# Reading the interface between a minibinder and ribosomal protein bL12

The target was large ribosomal subunit protein bL12 from Bdellovibrio bacteriovorus.

Target sequence: MSLTNDQIVEALSAKTVLEIAELVKTLEEKWGVSAAAPVAAAAAGPAAAVEEKTAFDVILVDAGANKINVIKEVRGLTGLGLAEAKALVEAGNKAVKEGATKEDAEKIKKALEAAGAKVTVK

Starting binder sequence: SEERSMILSILMALAEVLRRRGVPKELARELQWRSEDIMLDILQQAAGSDEDRELDRMADESAEAWEDLVNQ

All structures and binding effects described here were predicted by computation, not measured.

## Helices 1 and 2 around target W31

The binder bearing I7S was predicted to outperform the starting design and became the running best. In helix 1, I7 had rested against target W31. Serine kept that contact and added a hydrogen bond, suggesting that a small polar group suited the tryptophan. The binder also shifted: its E3 formed a salt bridge with target K30 and its L11 met target L27, while its D52 and L55 lost contacts.

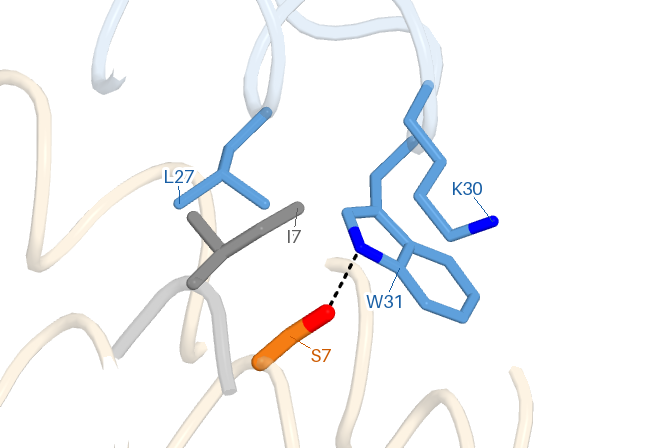
I7S with target L27, K30 and W31, showing the old side chain in gray, the new one in orange and target residues in blue. Only one of the repeated predictions is pictured each time, with dashes for its possible hydrogen bonds; the discussion ignores those that don't recur across predictions.

Predicted binding strength for the L11V and I38V variant was lower than for the running best. Binder position 11 lost its hold on target L27, and position 38 in helix 2 kept target E28 but no longer reached L27 or W31. Valine was probably too short for this hydrophobic patch, although neither mutation was tested alone.

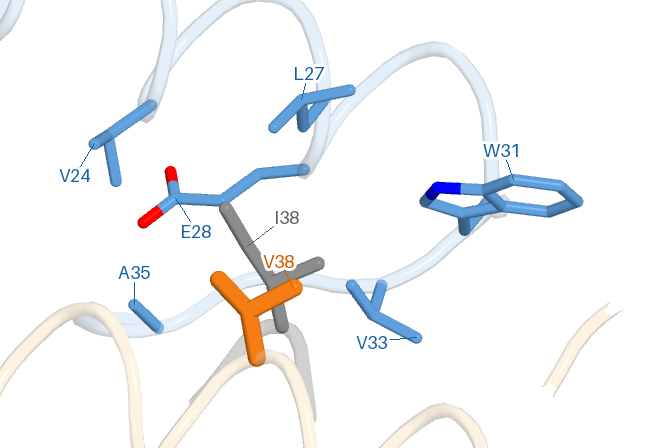
I38V with target V24, L27, E28 and W31.

## Helix 2 near target R75 and L82

The computed outcome for E36W, compared with the running best, was a large loss. Binder E36 had made a salt bridge with target R75 and a hydrogen bond to the backbone of target L82. The variant could not be placed reliably, so its contacts were unknown. A bulky, neutral indole presumably could not replace a carboxylate in either role.

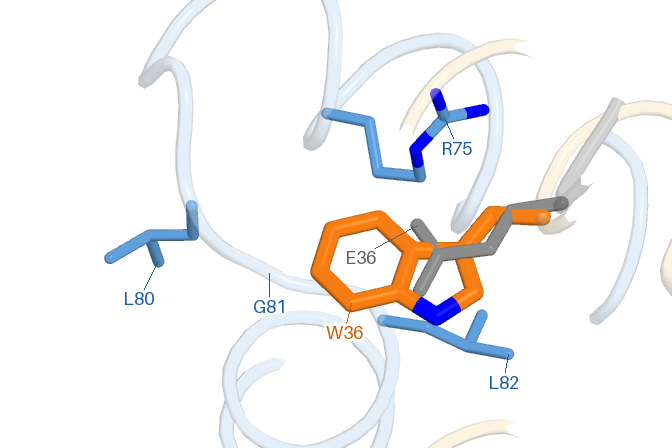
E36W with target R75, L80, G81 and L82.

Relative to the running best, D37R with L43E was predicted to strongly disfavor complex formation. Binder D37 had paired with target R75, and binder L43 had lain against target I68. No dependable bound arrangement emerged. One mutation put a positive charge near an arginine and the other put an acid at a hydrophobic contact, so either could have contributed.

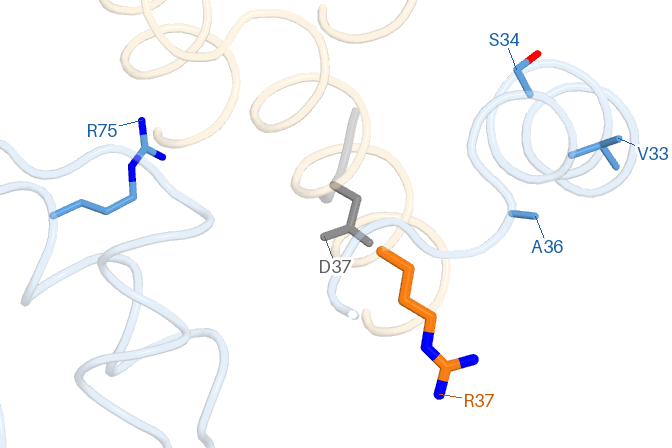
D37R with target V33, S34, A36 and R75.

With E30M and L40F in helix 2, modelled affinity decreased relative to the running best. Binder M30 found target S34, where the glutamate had lacked a steady partner. F40 touched the same target residues as leucine had: I68, I71, K72, R75 and L82. The binder moved, and its E3 lost target K30 and W31. The larger ring may have forced that movement, but its effect was not isolated.

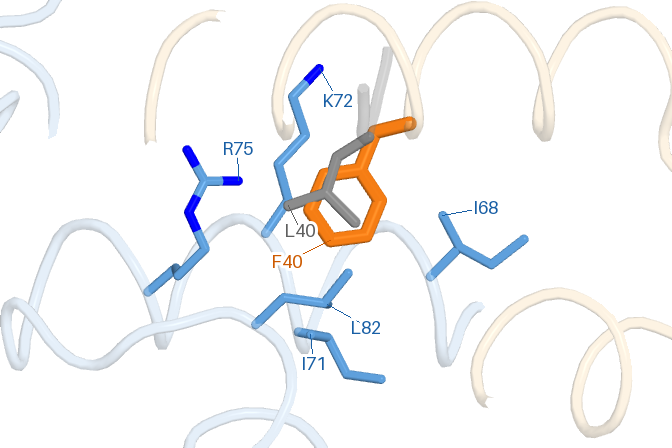
L40F with target I68, I71, K72, R75 and L82, the old binder superimposed on the new pose.

## Contacts along helices 1 and 3

The binder bearing V17W underperformed the running best in the prediction. In helix 1, V17 had sat against target V9, L12 and S13, and tryptophan extended this to I20. However, the binder settled differently, gaining helix 3 contacts while its E3 parted from target K30 and W31. Extra bulk at one site apparently cost contacts at another.

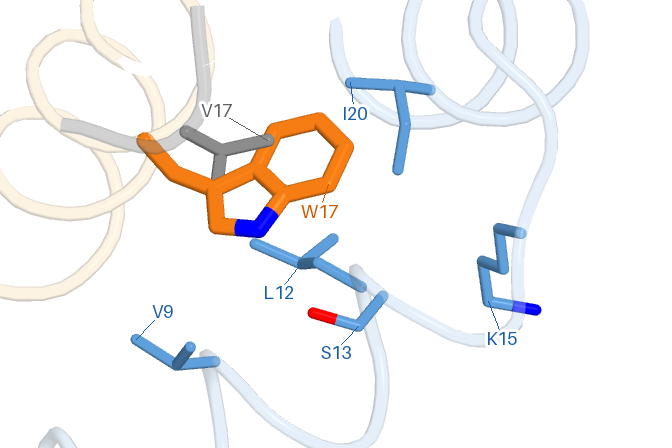
V17W with target V9, L12, S13 and I20.

Computed binding strength for the E67R variant was higher than for the running best, and the mutation was carried forward. In helix 3, E67 had been close to another acid, target E84. Arginine turned that likely repulsion into a salt bridge. No other contacts changed, making charge complementarity the simplest explanation.

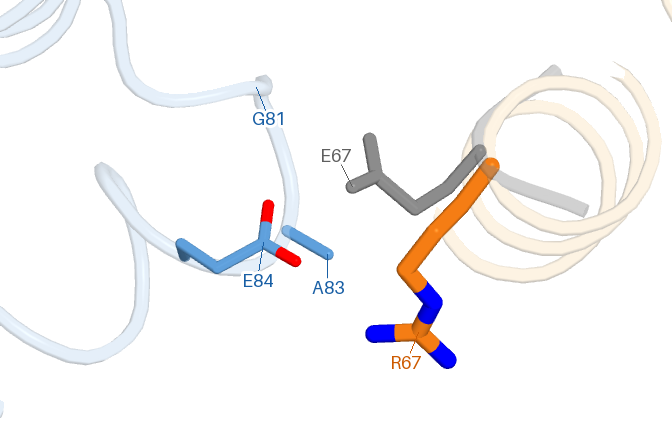
E67R with target G81, A83 and E84.

The predicted outcome for E3Y, set against the running best, was a loss. Near the start of helix 1, tyrosine gave up the salt bridge to target K30 and hydrogen-bonded to target W31. Meanwhile, binder S7 lost its own hydrogen bond to W31, and binder R4 lost contact with it. The new bond seemed a poor trade for the network it displaced.

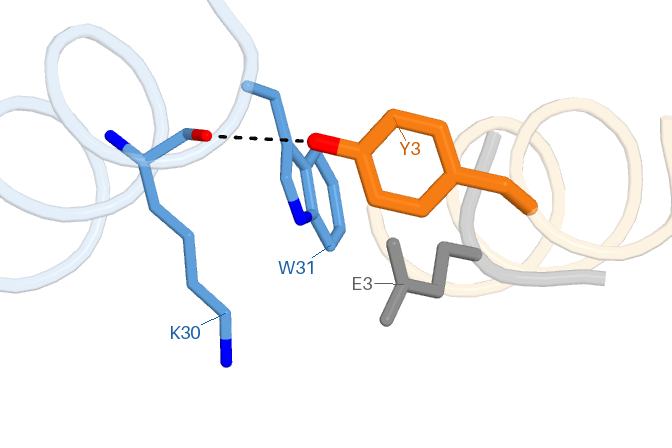
E3Y with target K30 and W31.

Relative to the running best, V17M with A63S disfavored complex formation in the model. Binder M17 kept target L12 and reached I20, but left V9 and S13. In helix 3, S63 still touched target L82, although binder M39 no longer did. A polar serine beside leucine may have hurt, or position 17 may have preferred a compact side chain, as V17W also suggested.

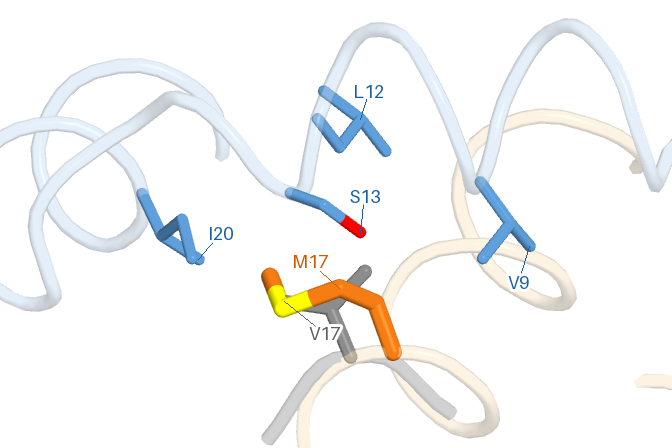
V17M with target V9, L12, S13 and I20.

## The target's basic face, from K67 to K86

With D37R and D56E on the binder, predicted affinity increased relative to the running best, and both were carried forward. Binder R37 lost the salt bridge to target R75 and only grazed the target. In helix 3, the longer E56 kept the bridge to target K86 and added one to K67, despite lying near target E90. The contacts pointed to D56E as the helpful change, without proving it. The tolerance of R37 here also cast suspicion on L43E in the earlier pairing.

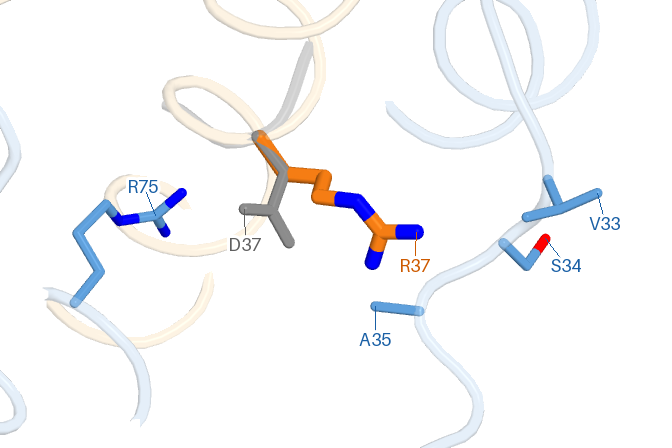
D37R with target V33, S34, A35 and R75.

The binder bearing D41A was predicted to underperform the running best by a wide margin. In helix 2, D41 had formed a salt bridge with target K72, whereas alanine only brushed target W31 and V33. Binder W33 and E36 also lost their hydrogen bonds to target R75 and L82, respectively. With arginine already at position 37, this helix may have been unable to spare another acid.

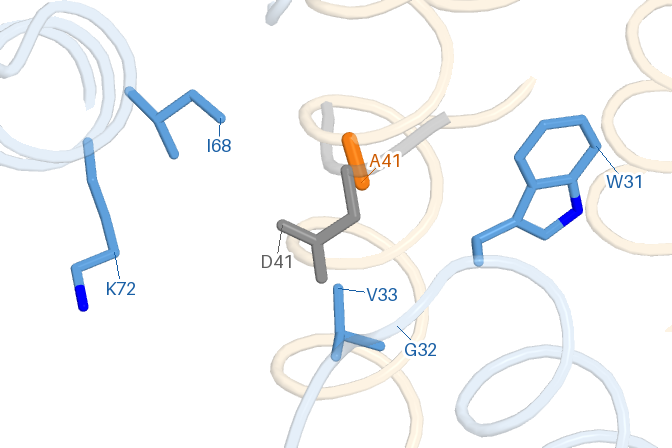
D41A with target W31, V33, I68 and K72.

Modelled binding strength for the R37D and D41A variant was higher than for the running best, which it replaced. Binder A41 again made little contact, but the restored D37 regained its salt bridge with target R75. This design differed from the preceding one only at position 37, so aspartate was clearly favored over arginine there when position 41 was alanine. Helix 2 seemed to need an acid at one of these sites at least.

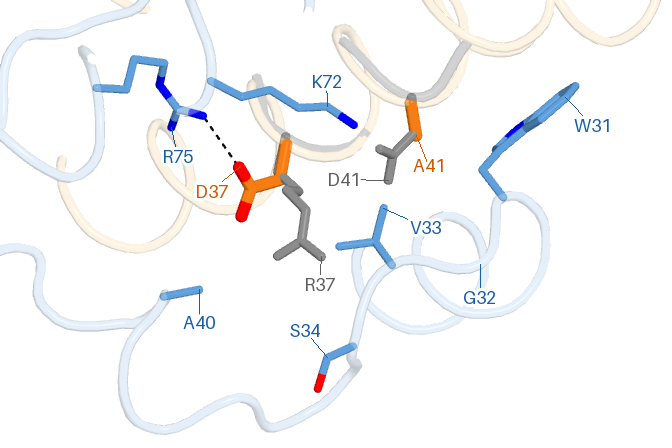
R37D and D41A with target W31, V33, K72 and R75.

The computed outcome for E2L with L40V, compared with the running best, was a gain, and both were kept. Binder position 2 had no lasting target contact before or after. In helix 2, V40 retained target K72 and L82 and exchanged R75 for I68. A smaller side chain may have fitted more comfortably, but the contacts did not settle which mutation mattered.

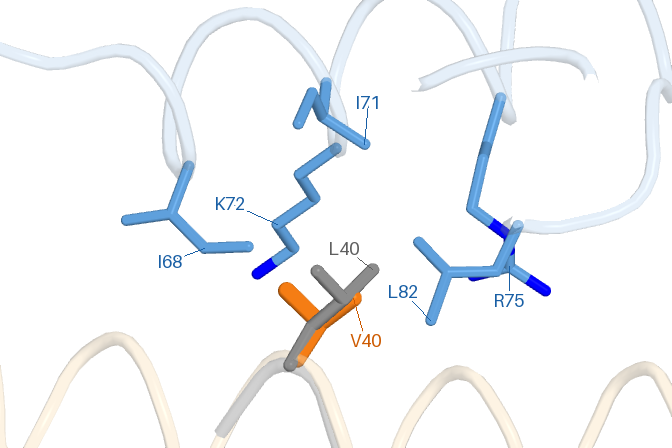
L40V with target I68, K72, R75 and L82.

## Hydrophobic contacts from target L12 to W31

Relative to the running best, L18Y with I42L was predicted to strongly disfavor complex formation. Position 18 in helix 1 still touched target I20, and position 42 in helix 2 still touched target W31, so the direct contacts did not explain the drop. Elsewhere, binder L14, R34 and I38 lost target L23, E28 and W31, respectively. Either new shape may have disturbed the surrounding fit.

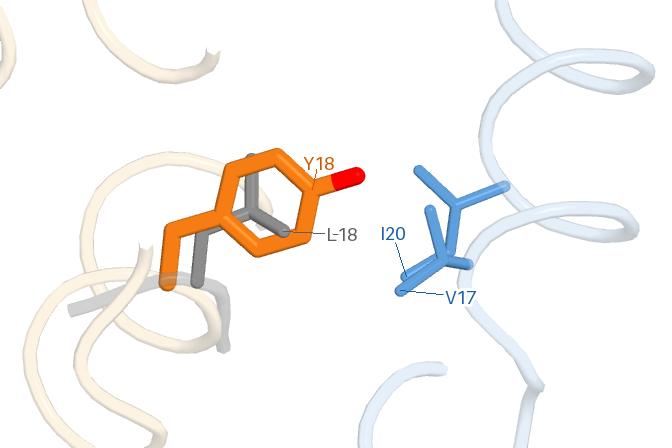
L18Y with target V17 and I20.

With L14M and R20D in helix 1, expected affinity roughly matched the running best, and neither was kept. Binder M14 preserved the leucine's contacts with target L12, I20 and L23 and added V24. Binder R20 had only skimmed target V9, and aspartate had no steady partner. A conservative hydrophobic swap and a peripheral charge change may each have mattered little, or their effects may have cancelled.

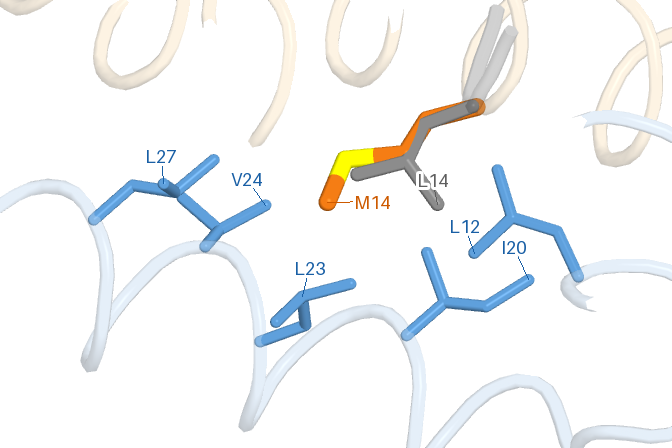
L14M with target L12, I20, L23 and V24.

## The polar side chains of helix 2

The binder bearing E36D was predicted to perform like the running best, which stayed in place. The shorter aspartate still formed the salt bridge with target R75 and the hydrogen bond to the backbone of target L82. Read alongside E36W, this suggested that the carboxylate mattered more than its exact reach.

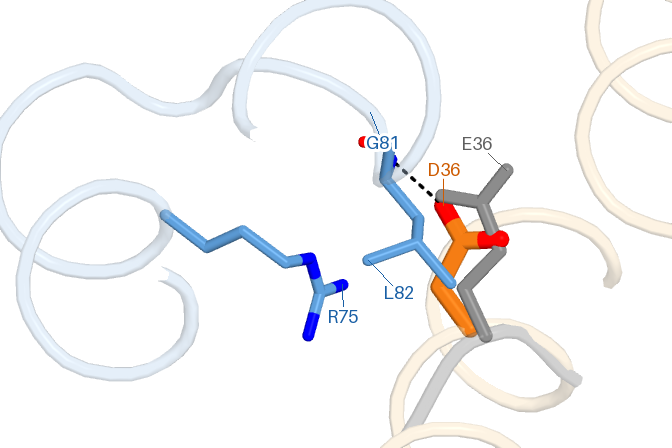
E36D with target R75, G81 and L82.

Computed binding strength for the R20M and Q44Y variant was far lower than for the running best. Binder position 20 remained marginal beside target V9. Binder Q44 had touched target I68 and hydrogen-bonded to N69; tyrosine bonded to target E90 instead and spread onto K67, I71 and K86. The binder shifted, and its W33 lost target R75 and G79. The tyrosine plausibly drew helix 2 out of position, though it was not tested alone.

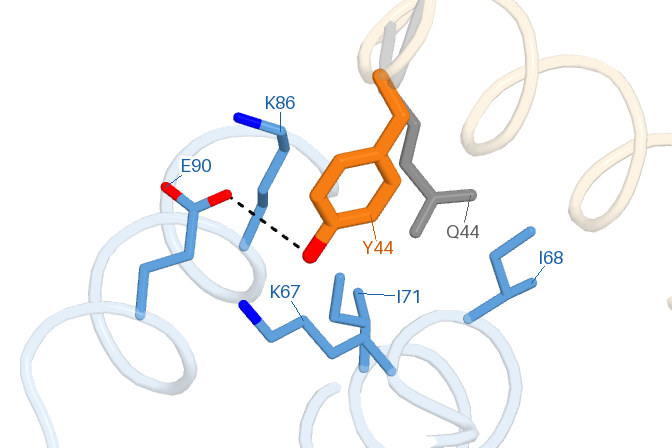
Q44Y with target K67, I68, I71, K86 and E90, the old binder superimposed on the new pose.

The predicted outcome for E30L with Q45F, against the running best, was a large loss. Binder E30 had lacked a stable target contact, while binder Q45 had rested on target W31. The variant gave no trustworthy complex from which to read new contacts. Crowding of W31 by phenylalanine was one possibility, but a cost from E30L could not be excluded.

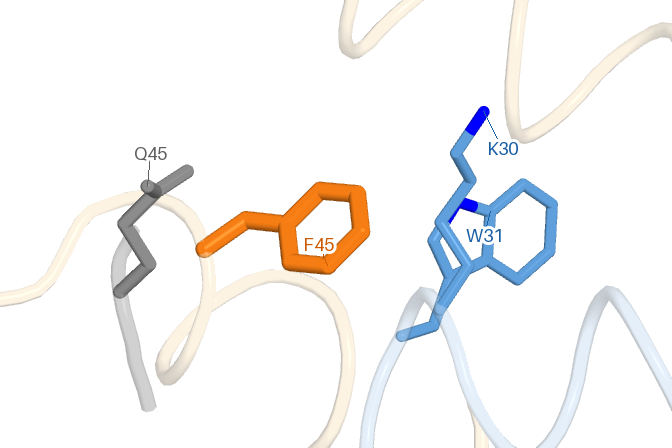
Q45F with target K30 and W31.

## The whole interface

The best design overall carried E2L, I7S, L40V, D41A, D56E and E67R, with position 37 back at its original aspartate. It was predicted to bind far better than the starting design, and its interface was modelled with confidence.

Best binder sequence: SLERSMSLSILMALAEVLRRRGVPKELARELQWRSEDIMVAILQQAAGSDEDRELERMADESAEAWRDLVNQ

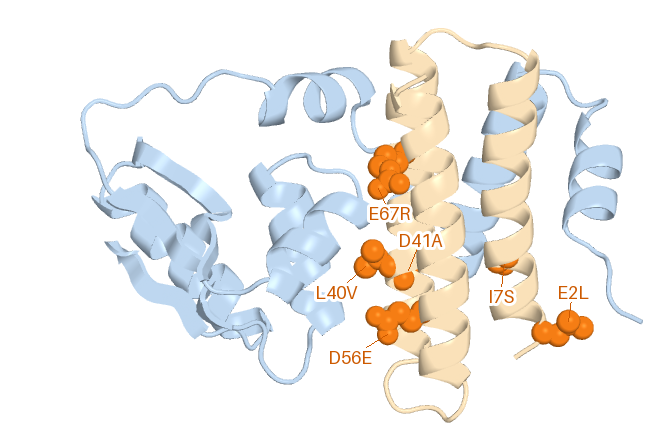
The whole final complex, with the target in pale blue, the binder in pale orange and side chains that differ from the start as orange spheres.

On the target's largely hydrophobic stretch from I8 to W31, the predictions favored closely fitting aliphatic side chains: binder L11, L14, V17, L18, I38 and I42. Methionine appeared tolerable at position 14, but designs that enlarged 17 or 18, or shortened 11 and 38 together, fared worse. Beside target K30 and W31, the preference was polar, with an acid at binder position 3 and a small hydrogen-bonding residue at 7.

On the target's basic face, the predictions favored complementary charge. That meant a carboxylate of either length at binder position 36, aspartate at 37 facing target R75 (especially without an acid at 41), and glutamate at 56 between target K67 and K86. Binder W33, V40, L43 and Q44 completed this surface. Arginine was favored over glutamate at binder position 67, near target E84, although that salt bridge was not among the best design's steady contacts.

The changes to avoid were removing the acid at binder position 36, losing the acids at both 37 and 41, and adding aromatic bulk at existing contacts. Every design that introduced an aromatic side chain was predicted to bind less well, even when the ring reached more of the target.